# A nanobody against a Sporosarcina DUF4351 protein

## The starting design

The starting design is a 119-residue nanobody that sits against a largely helical surface of a DUF4351 domain-containing protein from Sporosarcina. All structures and outcomes here are computed predictions, untested by experiment.

Target sequence: MTLADQWREEGLQKGIEKGKQIGKEEALAEVAANQLTERFGKLPVDIKDAIMRADSIALGLLLSNIFRYESVEDVWKYIQ

Starting nanobody: QVQLVESGGGLVQAGGTLKLSCAASGSTSGIYTMAWYRQAPGKQRELVASINSRDYTYYADSVKGRFTISKDNAENTLYLRMNSLKPEDTAVYYCKAKSAEGNDAREYWGQGTQVTVSS

Folding the sequences together gives this model.
């Protein structure tokens, strides 16, 4: 195996790991949007956009506290 | 505990440039978003710009195209490059960090750095 083959394989592994992280964040964002829509109805555009851009840490905290929300605006405590 | 220390403020003429820095220290591994806020005398503190762990940025409309937020993860430092400064940008600028701590988010604030833009 050449040095170039090793660099290509490392690039592939980094791409797979990044793809898994992006997929996790997209799935969590979809769950968060669905759960909030079920509880509060159609999401304001700014909130939907913020959820879709959030990282997995923010989404995890948002979802862990969802039963404490009095309104959809409470998501801002965790996203921004 | 997270400590935030801002620097880089000062007096500058309108149209000028400043670069603010915010050094984070302490238990920084839980930090997942950082932001710059500002507060002018007699006004409420307002969000200026933010950046998250995905490098997604947000800018207030009043600063879009003029200000750039960035971070250096290796140095745990947040930056705000401010171009084309206006007298309306005069304020104390605060660094904020949100950290995941248990099942909740904790906010940390710096003491602020004064930016004064003369006409």
């Amino acid at each position: 195996m050449t040095l170039a083959d090793q660099w290509r394989e490392e690039g592939l592994q980094k791409g797979i790991e990044k793809g898994k992280q992006i997929g996790k964040e997209e799935a969590l964002a979809e769950v968060a949007a669905n759960q909030l829509t079920e509880r509060f109805g159609k999401l304001p555009v700014d909130i939907k956009d913020a959820i879709m851009r959030a990282d997995s840490i923010a989404l995890g905290l948002l979802l862990s506290n969802i039963f404490r929300y009095e309104s959809v605006e409470d998501v801002w405590k965790y996203i921004q | 505990q997270v400590q935030l220390v801002e620097s880089g403020g000062g007096l500058v003429q309108a149209g000028g440039t400043l670069k603010l820095s915010c050094a984070a220290s302490g238990s920084t591994s839980g930090i997942y978003t950082m932001a710059w806020y500002r507060q002018a005398p007699g006004k409420q503190r307002e969000l200026v710009a933010s950046i998250n762990s995905r490098d997604y940025t947000y800018y207030a409309d009043s600063v879009k195209g003029r200000f750039t937020i960035s971070k250096d993860n290796a140095e745990n430092t947040l930056y705000l490059r401010m171009n084309s400064l206006k007298p309306e940008d005069t304020a104390v600028y605060y660094c904020k960090a949100k950290s995941a701590e248990g099942n909740d988010a904790r906010e940390y604030w710096g003491q602020g750095t004064q930016v004064t833009v003369s006409s």

Numbering runs sequentially along each chain, without an antibody scheme. In CDR1, Tyr32 lies against the target's Ile57, Ala58, Leu61 and Tyr78. CDR2 faces the target's charged Glu25, Arg53 and Asp55. CDR3 reaches the target's Asn65 and, through Lys96 and Lys98, the backbone near its last residue, Gln80. Each design adds mutations to the current lead, the best design so far, and is compared with it.

## CDR2 and CDR3

It seems from the prediction that the S50P variant binds about as strongly as the starting design. Neither serine nor proline makes lasting contact from this CDR2 position, although the binder's Tyr58 gains a hydrogen bond to the target's Gln80. The mutation is not kept.

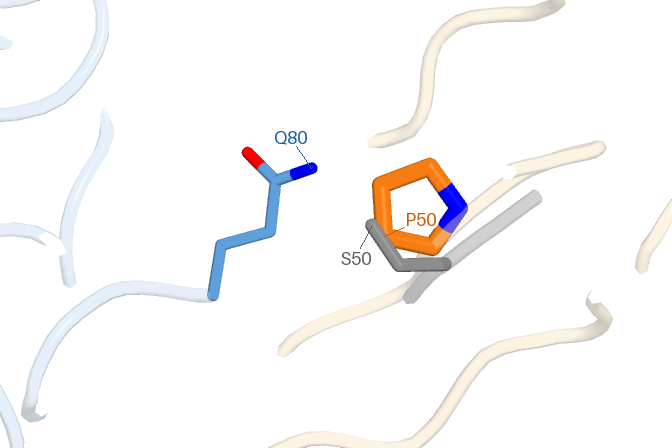
S50P near the target's Gln80, with the old side chain gray, the new one orange and target residues blue. Only one of the repeated predictions is pictured each time, with dashes for its possible hydrogen bonds; a bond that most other predictions lack is treated as absent in the text.

The model says N52Y with D104M greatly weakens the interface. Originally, Asn52 in CDR2 hydrogen-bonds to the backbone of the target's Arg53, while Asp104 in CDR3 only grazes Leu61 and Tyr78. The mutant has no reliable pose, so its contacts cannot be read, and neither mutation can be singled out.

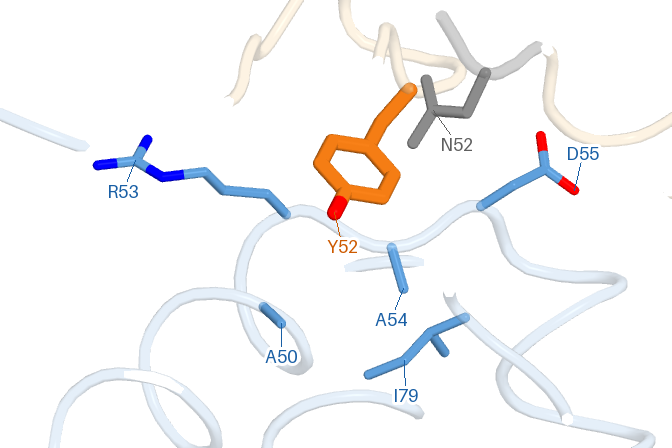
N52Y with the target's Ala50, Arg53, Ala54, Asp55 and Ile79.

For Y58F, predicted binding is steady. Neither ring holds a stable contact with the target, so the hydroxyl of this CDR2 tyrosine appears dispensable in this setting. The starting design remains the current lead.

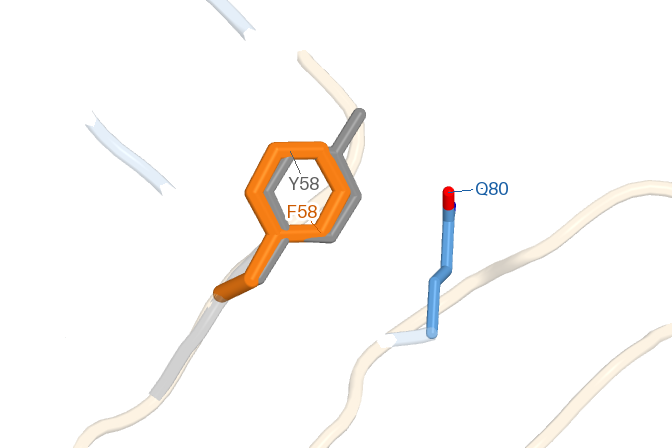
Y58F near the target's Gln80.

The computed verdict on A100I with A105V is sharply reduced binding. In CDR3, position 100 goes from brushing the target's Ile57 and Leu61 to resting on Ile57, and position 105 trades Tyr78 for Leu61. Meanwhile, the binder's Tyr32 loses its hold on Tyr78, and Lys98 loses its bond to the target's Trp76 backbone. Together, the bulkier side chains may push the binder out of register.

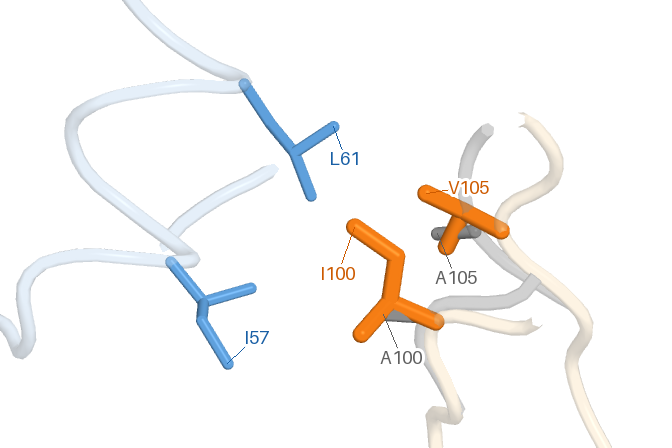
A100I and A105V with the target's Ile57 and Leu61, the old binder laid onto the new pose.

## CDR1 and the target's C-terminal end

The Y32W variant is predicted to bind less strongly than the current lead. Tryptophan keeps tyrosine's four packing partners and its hydrogen bond to the target's Tyr78 backbone. However, the binder's Ser53 stops packing against Asp55, and Lys96 loses its bond to the Gln80 backbone. The larger ring may fit only at its neighbours' expense.

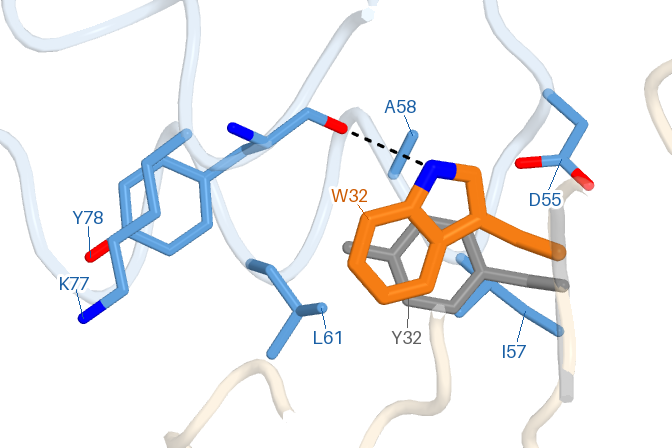
Y32W among the target's Asp55, Ile57, Ala58, Leu61, Lys77 and Tyr78.

The model says K98G weakens the interface. Lys98 rests against the target's Gln80 and hydrogen-bonds to the backbone of Trp76, Lys77 and Gln80. An amine suits a helix end, where carbonyls lack partners, and glycine offers nothing in its place. The binder's Tyr32 and Lys96 also lose backbone bonds, and new CDR3 packing against Leu61 and Ser64 evidently does not compensate.

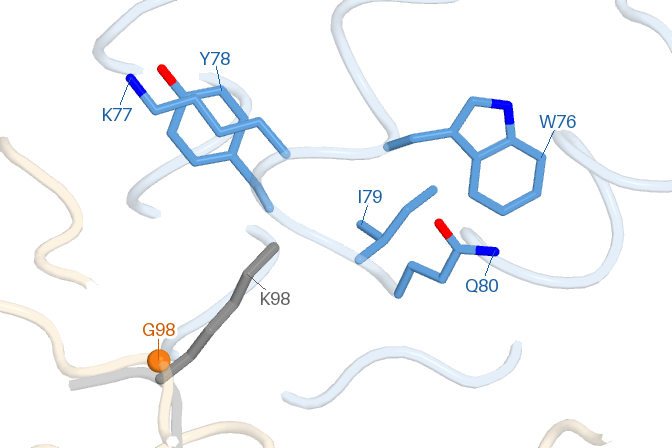
K98G beside the target's Trp76 through Gln80.

For T33I, predicted binding is higher. Thr33 in CDR1 has no lasting contact, whereas isoleucine nestles against the target's Ile79 and Gln80. The added nonpolar packing probably outweighs what the binder's Lys98 gives up, namely its Trp76 bond and Gln80 packing. This design becomes the current lead.

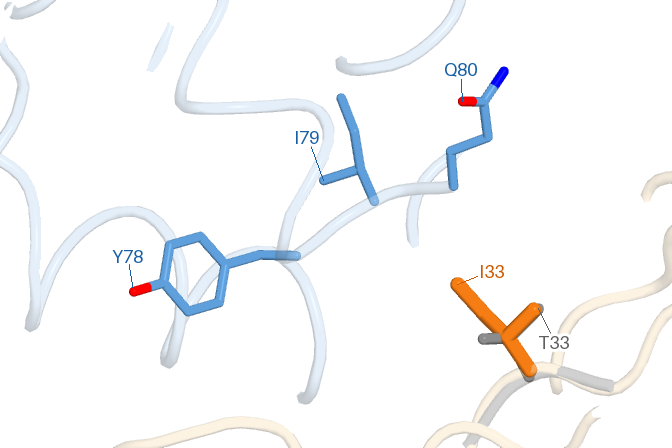
T33I with the target's Tyr78, Ile79 and Gln80.

## Around the target's Arg53 and Leu61

The computed verdict on Y56S is improved binding. Tyr56 in CDR2 lies against the target's Arg53. Serine hardly reaches it, but the binder's Tyr58 takes over that packing, and Lys98 regains its packing on Gln80. Removing the ring may let the binder settle better, despite the loss of Ser53's packing on Asp55 and Arg54's bond to the target's Ala54 backbone. The current lead now carries T33I and Y56S.

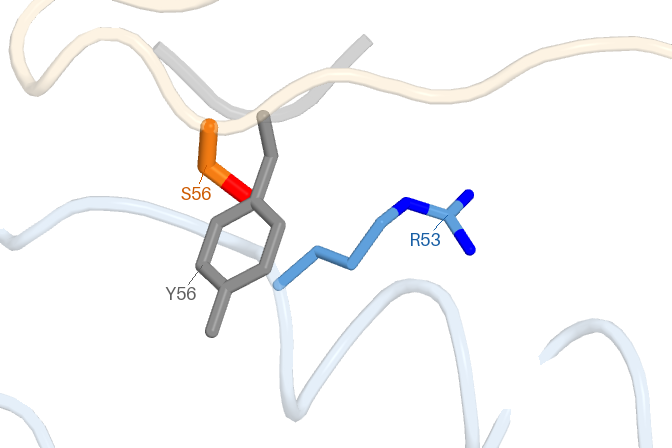
Y56S beside the target's Arg53.

On this background, the Y32W variant is expected to bind much less strongly than the current lead. Tryptophan retains tyrosine's contacts and adds the target's Asp55, and the two CDR2 contacts just lost return. Yet Tyr58 leaves the target's Arg53, and Lys96 and Lys98 each lose a contact with Gln80. The ring seems to disturb the arrangement that came with Y56S.

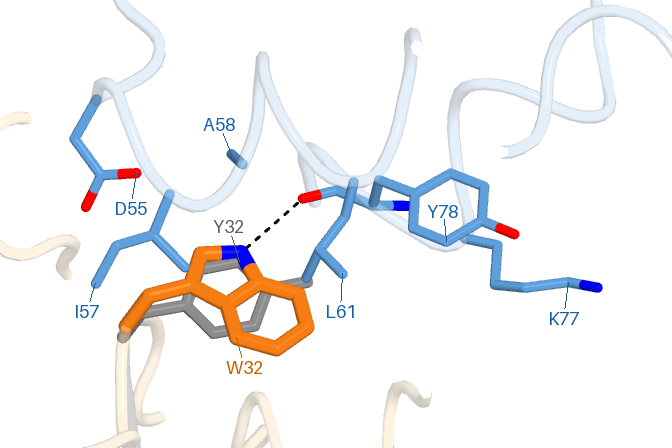
Y32W with the target's Asp55, Ile57, Ala58, Leu61, Lys77 and Tyr78.

The model says Y32F with D104G severely weakens the interface. Phenylalanine still covers the target's Ile57, Ala58 and Leu61, but loses Tyr78 and has no hydroxyl to bond with its backbone. In the current lead, Asp104 forms a salt bridge with the target's Lys77, which glycine cannot make. The binder's Asn103 also loses a hydrogen bond to Ser64. Either mutation could account for the drop.

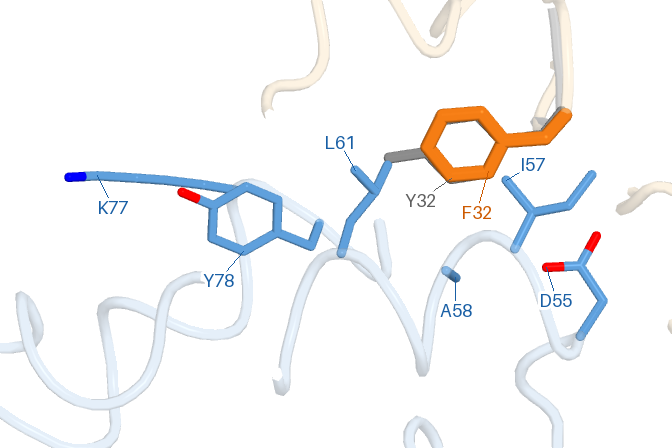
Y32F amid the target's Asp55, Ile57, Ala58, Leu61, Lys77 and Tyr78.

For Y32H with D104Y, predicted binding is far lower. The smaller, more polar histidine bonds to the target's Asp55 and abandons Leu61 and Tyr78, while Tyr104 gives up the Lys77 salt bridge without finding a partner. CDR2 gains hydrogen bonds to the target's Arg53 and Ala54, but loses Ser53's bonds to Asp55 and Tyr58's packing. Again, the two mutations' effects cannot be separated.

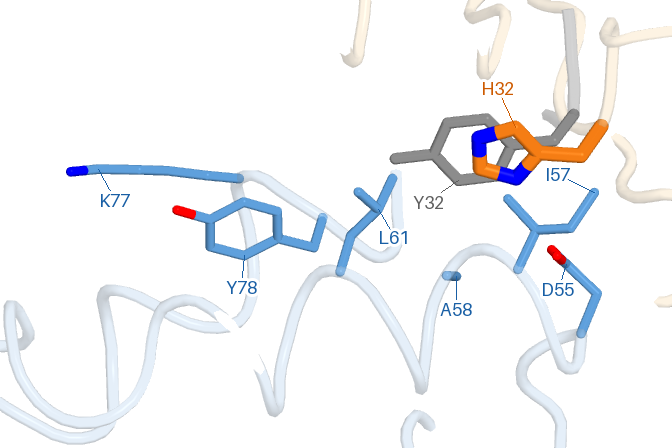
Y32H with the target's Asp55, Ile57, Ala58, Leu61, Lys77 and Tyr78.

## The target's Arg53–Asp55 stretch and neighbouring helices

The computed verdict on S53T with E107D is improved binding. Threonine keeps serine's side-chain hydrogen bond to the target's Asp55, though the backbone one disappears. In CDR3, Glu107 only skims the target's Gln80, and the shorter aspartate makes no regular contact. The binder's Lys98 gains packing against Lys77 and Tyr78, which may explain the improvement, but neither mutation alone can be credited. Both join the current lead.

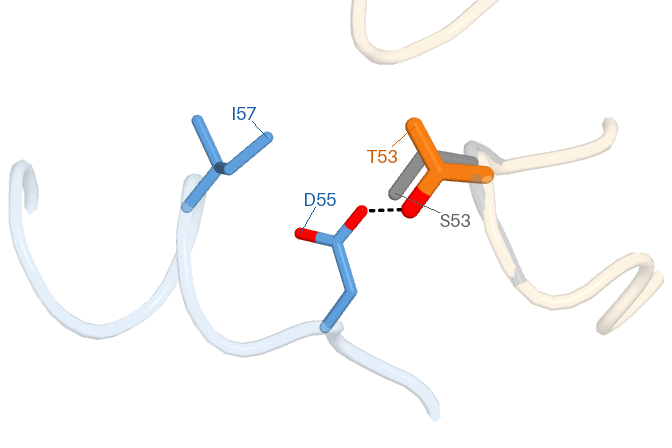
S53T beside the target's Asp55 and Ile57.

It seems from the prediction that the N52K variant binds far less strongly than the current lead. Lysine forfeits asparagine's hydrogen bond to the target's Arg53 backbone and brings a positive charge close to that arginine. Repulsion probably compounds the lost bond.

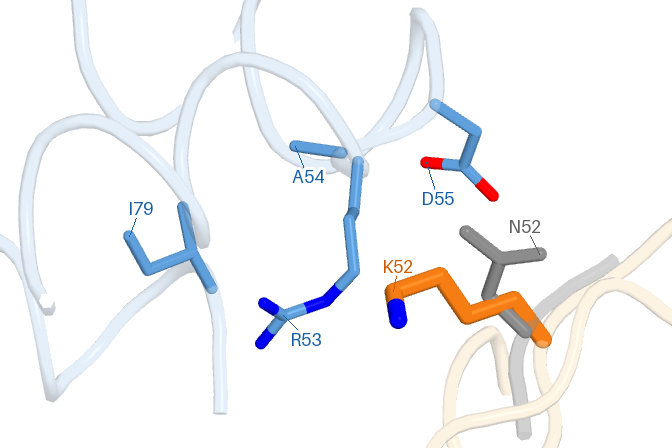
N52K near the target's Arg53, Ala54, Asp55 and Ile79.

The model says Y32W greatly weakens this lead's interface. Tryptophan reproduces tyrosine's contacts, and the only loss is Lys98's packing against the target's Lys77. The contacts do not explain so large a drop, but tryptophan has now been disfavoured on three backgrounds.

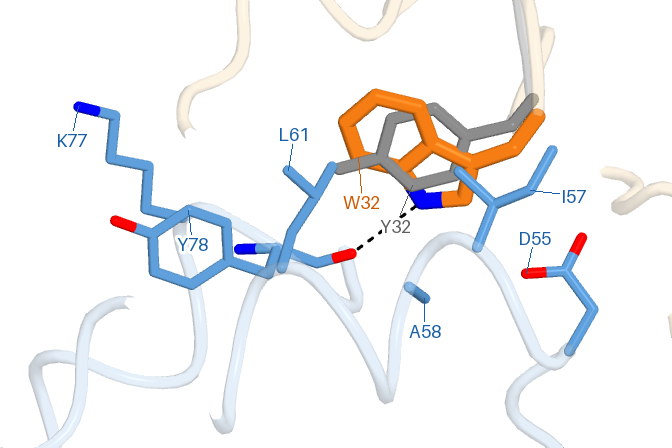
Y32W against the target's Asp55, Ile57, Ala58, Leu61, Lys77 and Tyr78.

For S56D with N103D, predicted binding is lower. Like serine, Asp56 scarcely meets the target's Arg53, so its charge gains no salt bridge. Asp103 keeps asparagine's backbone bond to the target's Asn65 but loses the bond to Ser64. The missing amide may matter, though the pair leaves this uncertain.

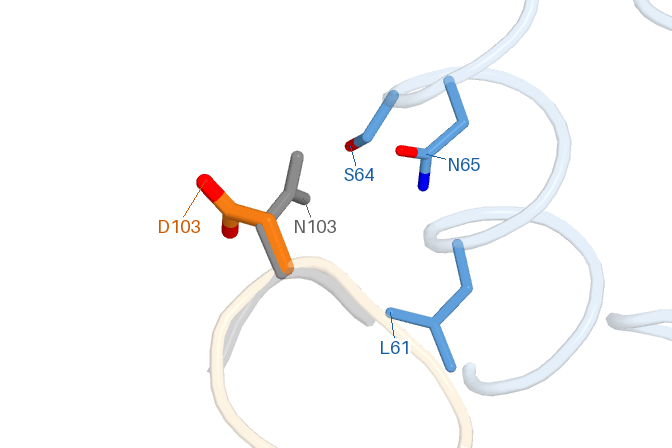
N103D with the target's Leu61, Ser64 and Asn65.

The computed verdict on N52S is reduced binding. Serine only brushes the target's Asp55, and the binder's Ser56 bonds to the Arg53 backbone instead of position 52. With longer and shorter replacements both faring worse, asparagine appears to have the reach and hydrogen-bonding group this site needs.

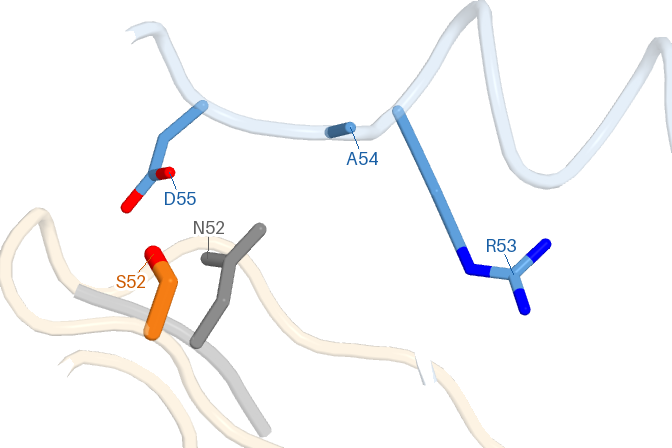
N52S near the target's Arg53, Ala54 and Asp55.

The Y58E variant is predicted to bind less strongly than the current lead. Glutamate still lies against the target's Arg53 and even adds a salt bridge. A broad aromatic face may suit this arginine better than a carboxylate, which is costly to strip of water.

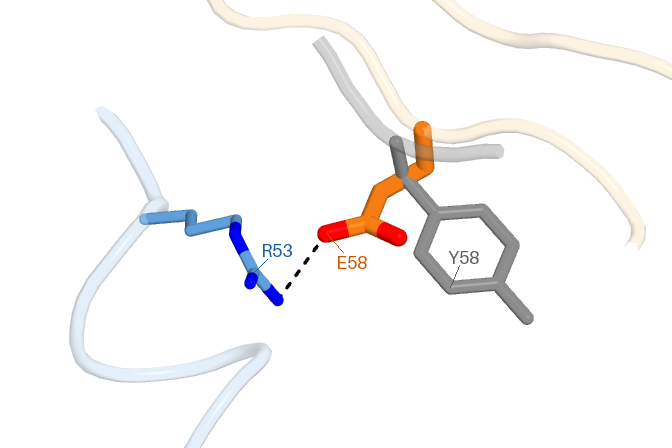
Y58E beside the target's Arg53.

## What the target wants

The best design overall carries T33I, S53T, Y56S and E107D. It is predicted to bind far better than the starting design, with a confidently modelled interface.

Final nanobody: QVQLVESGGGLVQAGGTLKLSCAASGSTSGIYIMAWYRQAPGKQRELVASINTRDSTYYADSVKGRFTISKDNAENTLYLRMNSLKPEDTAVYYCKAKSAEGNDARDYWGQGTQVTVSS

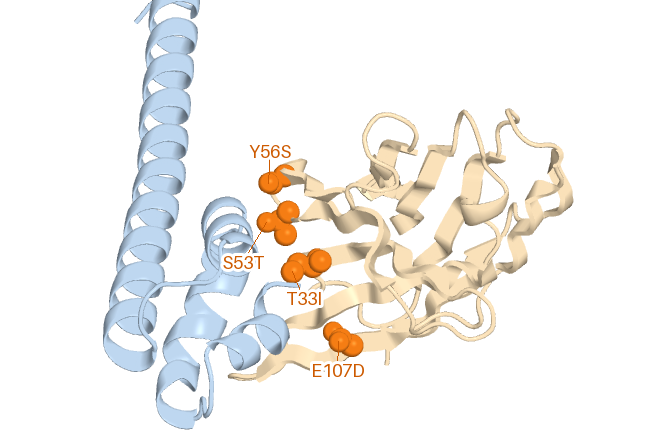
The final complex, with the target pale blue, the binder pale orange and side chains that differ from the start as orange spheres.

The predictions favour tyrosine at binder position 32, covering the target's Ile57, Ala58 and Leu61 while bonding to the Tyr78 backbone. Beside it, they favour a nonpolar isoleucine at 33 against Ile79 and Gln80. In CDR2, they favour Asn52 for the target's Arg53 backbone, a small serine at 56 and a ring at 58 against Arg53. The best design also pairs Thr53 with the target's Asp55, and Arg54, never varied, with Glu25.

In CDR3, the modelled interface relies on Lys98, joined by Lys96, bonding to the target's C-terminal backbone. Asn103 meets the target's Ser64 and Asn65, and Asp104 meets Lys77, though neither was mutated alone. The predictions argue against tryptophan at 32, positive charge at 52, glutamate at 58, glycine at 98, and enlarging Ala100 and Ala105 together.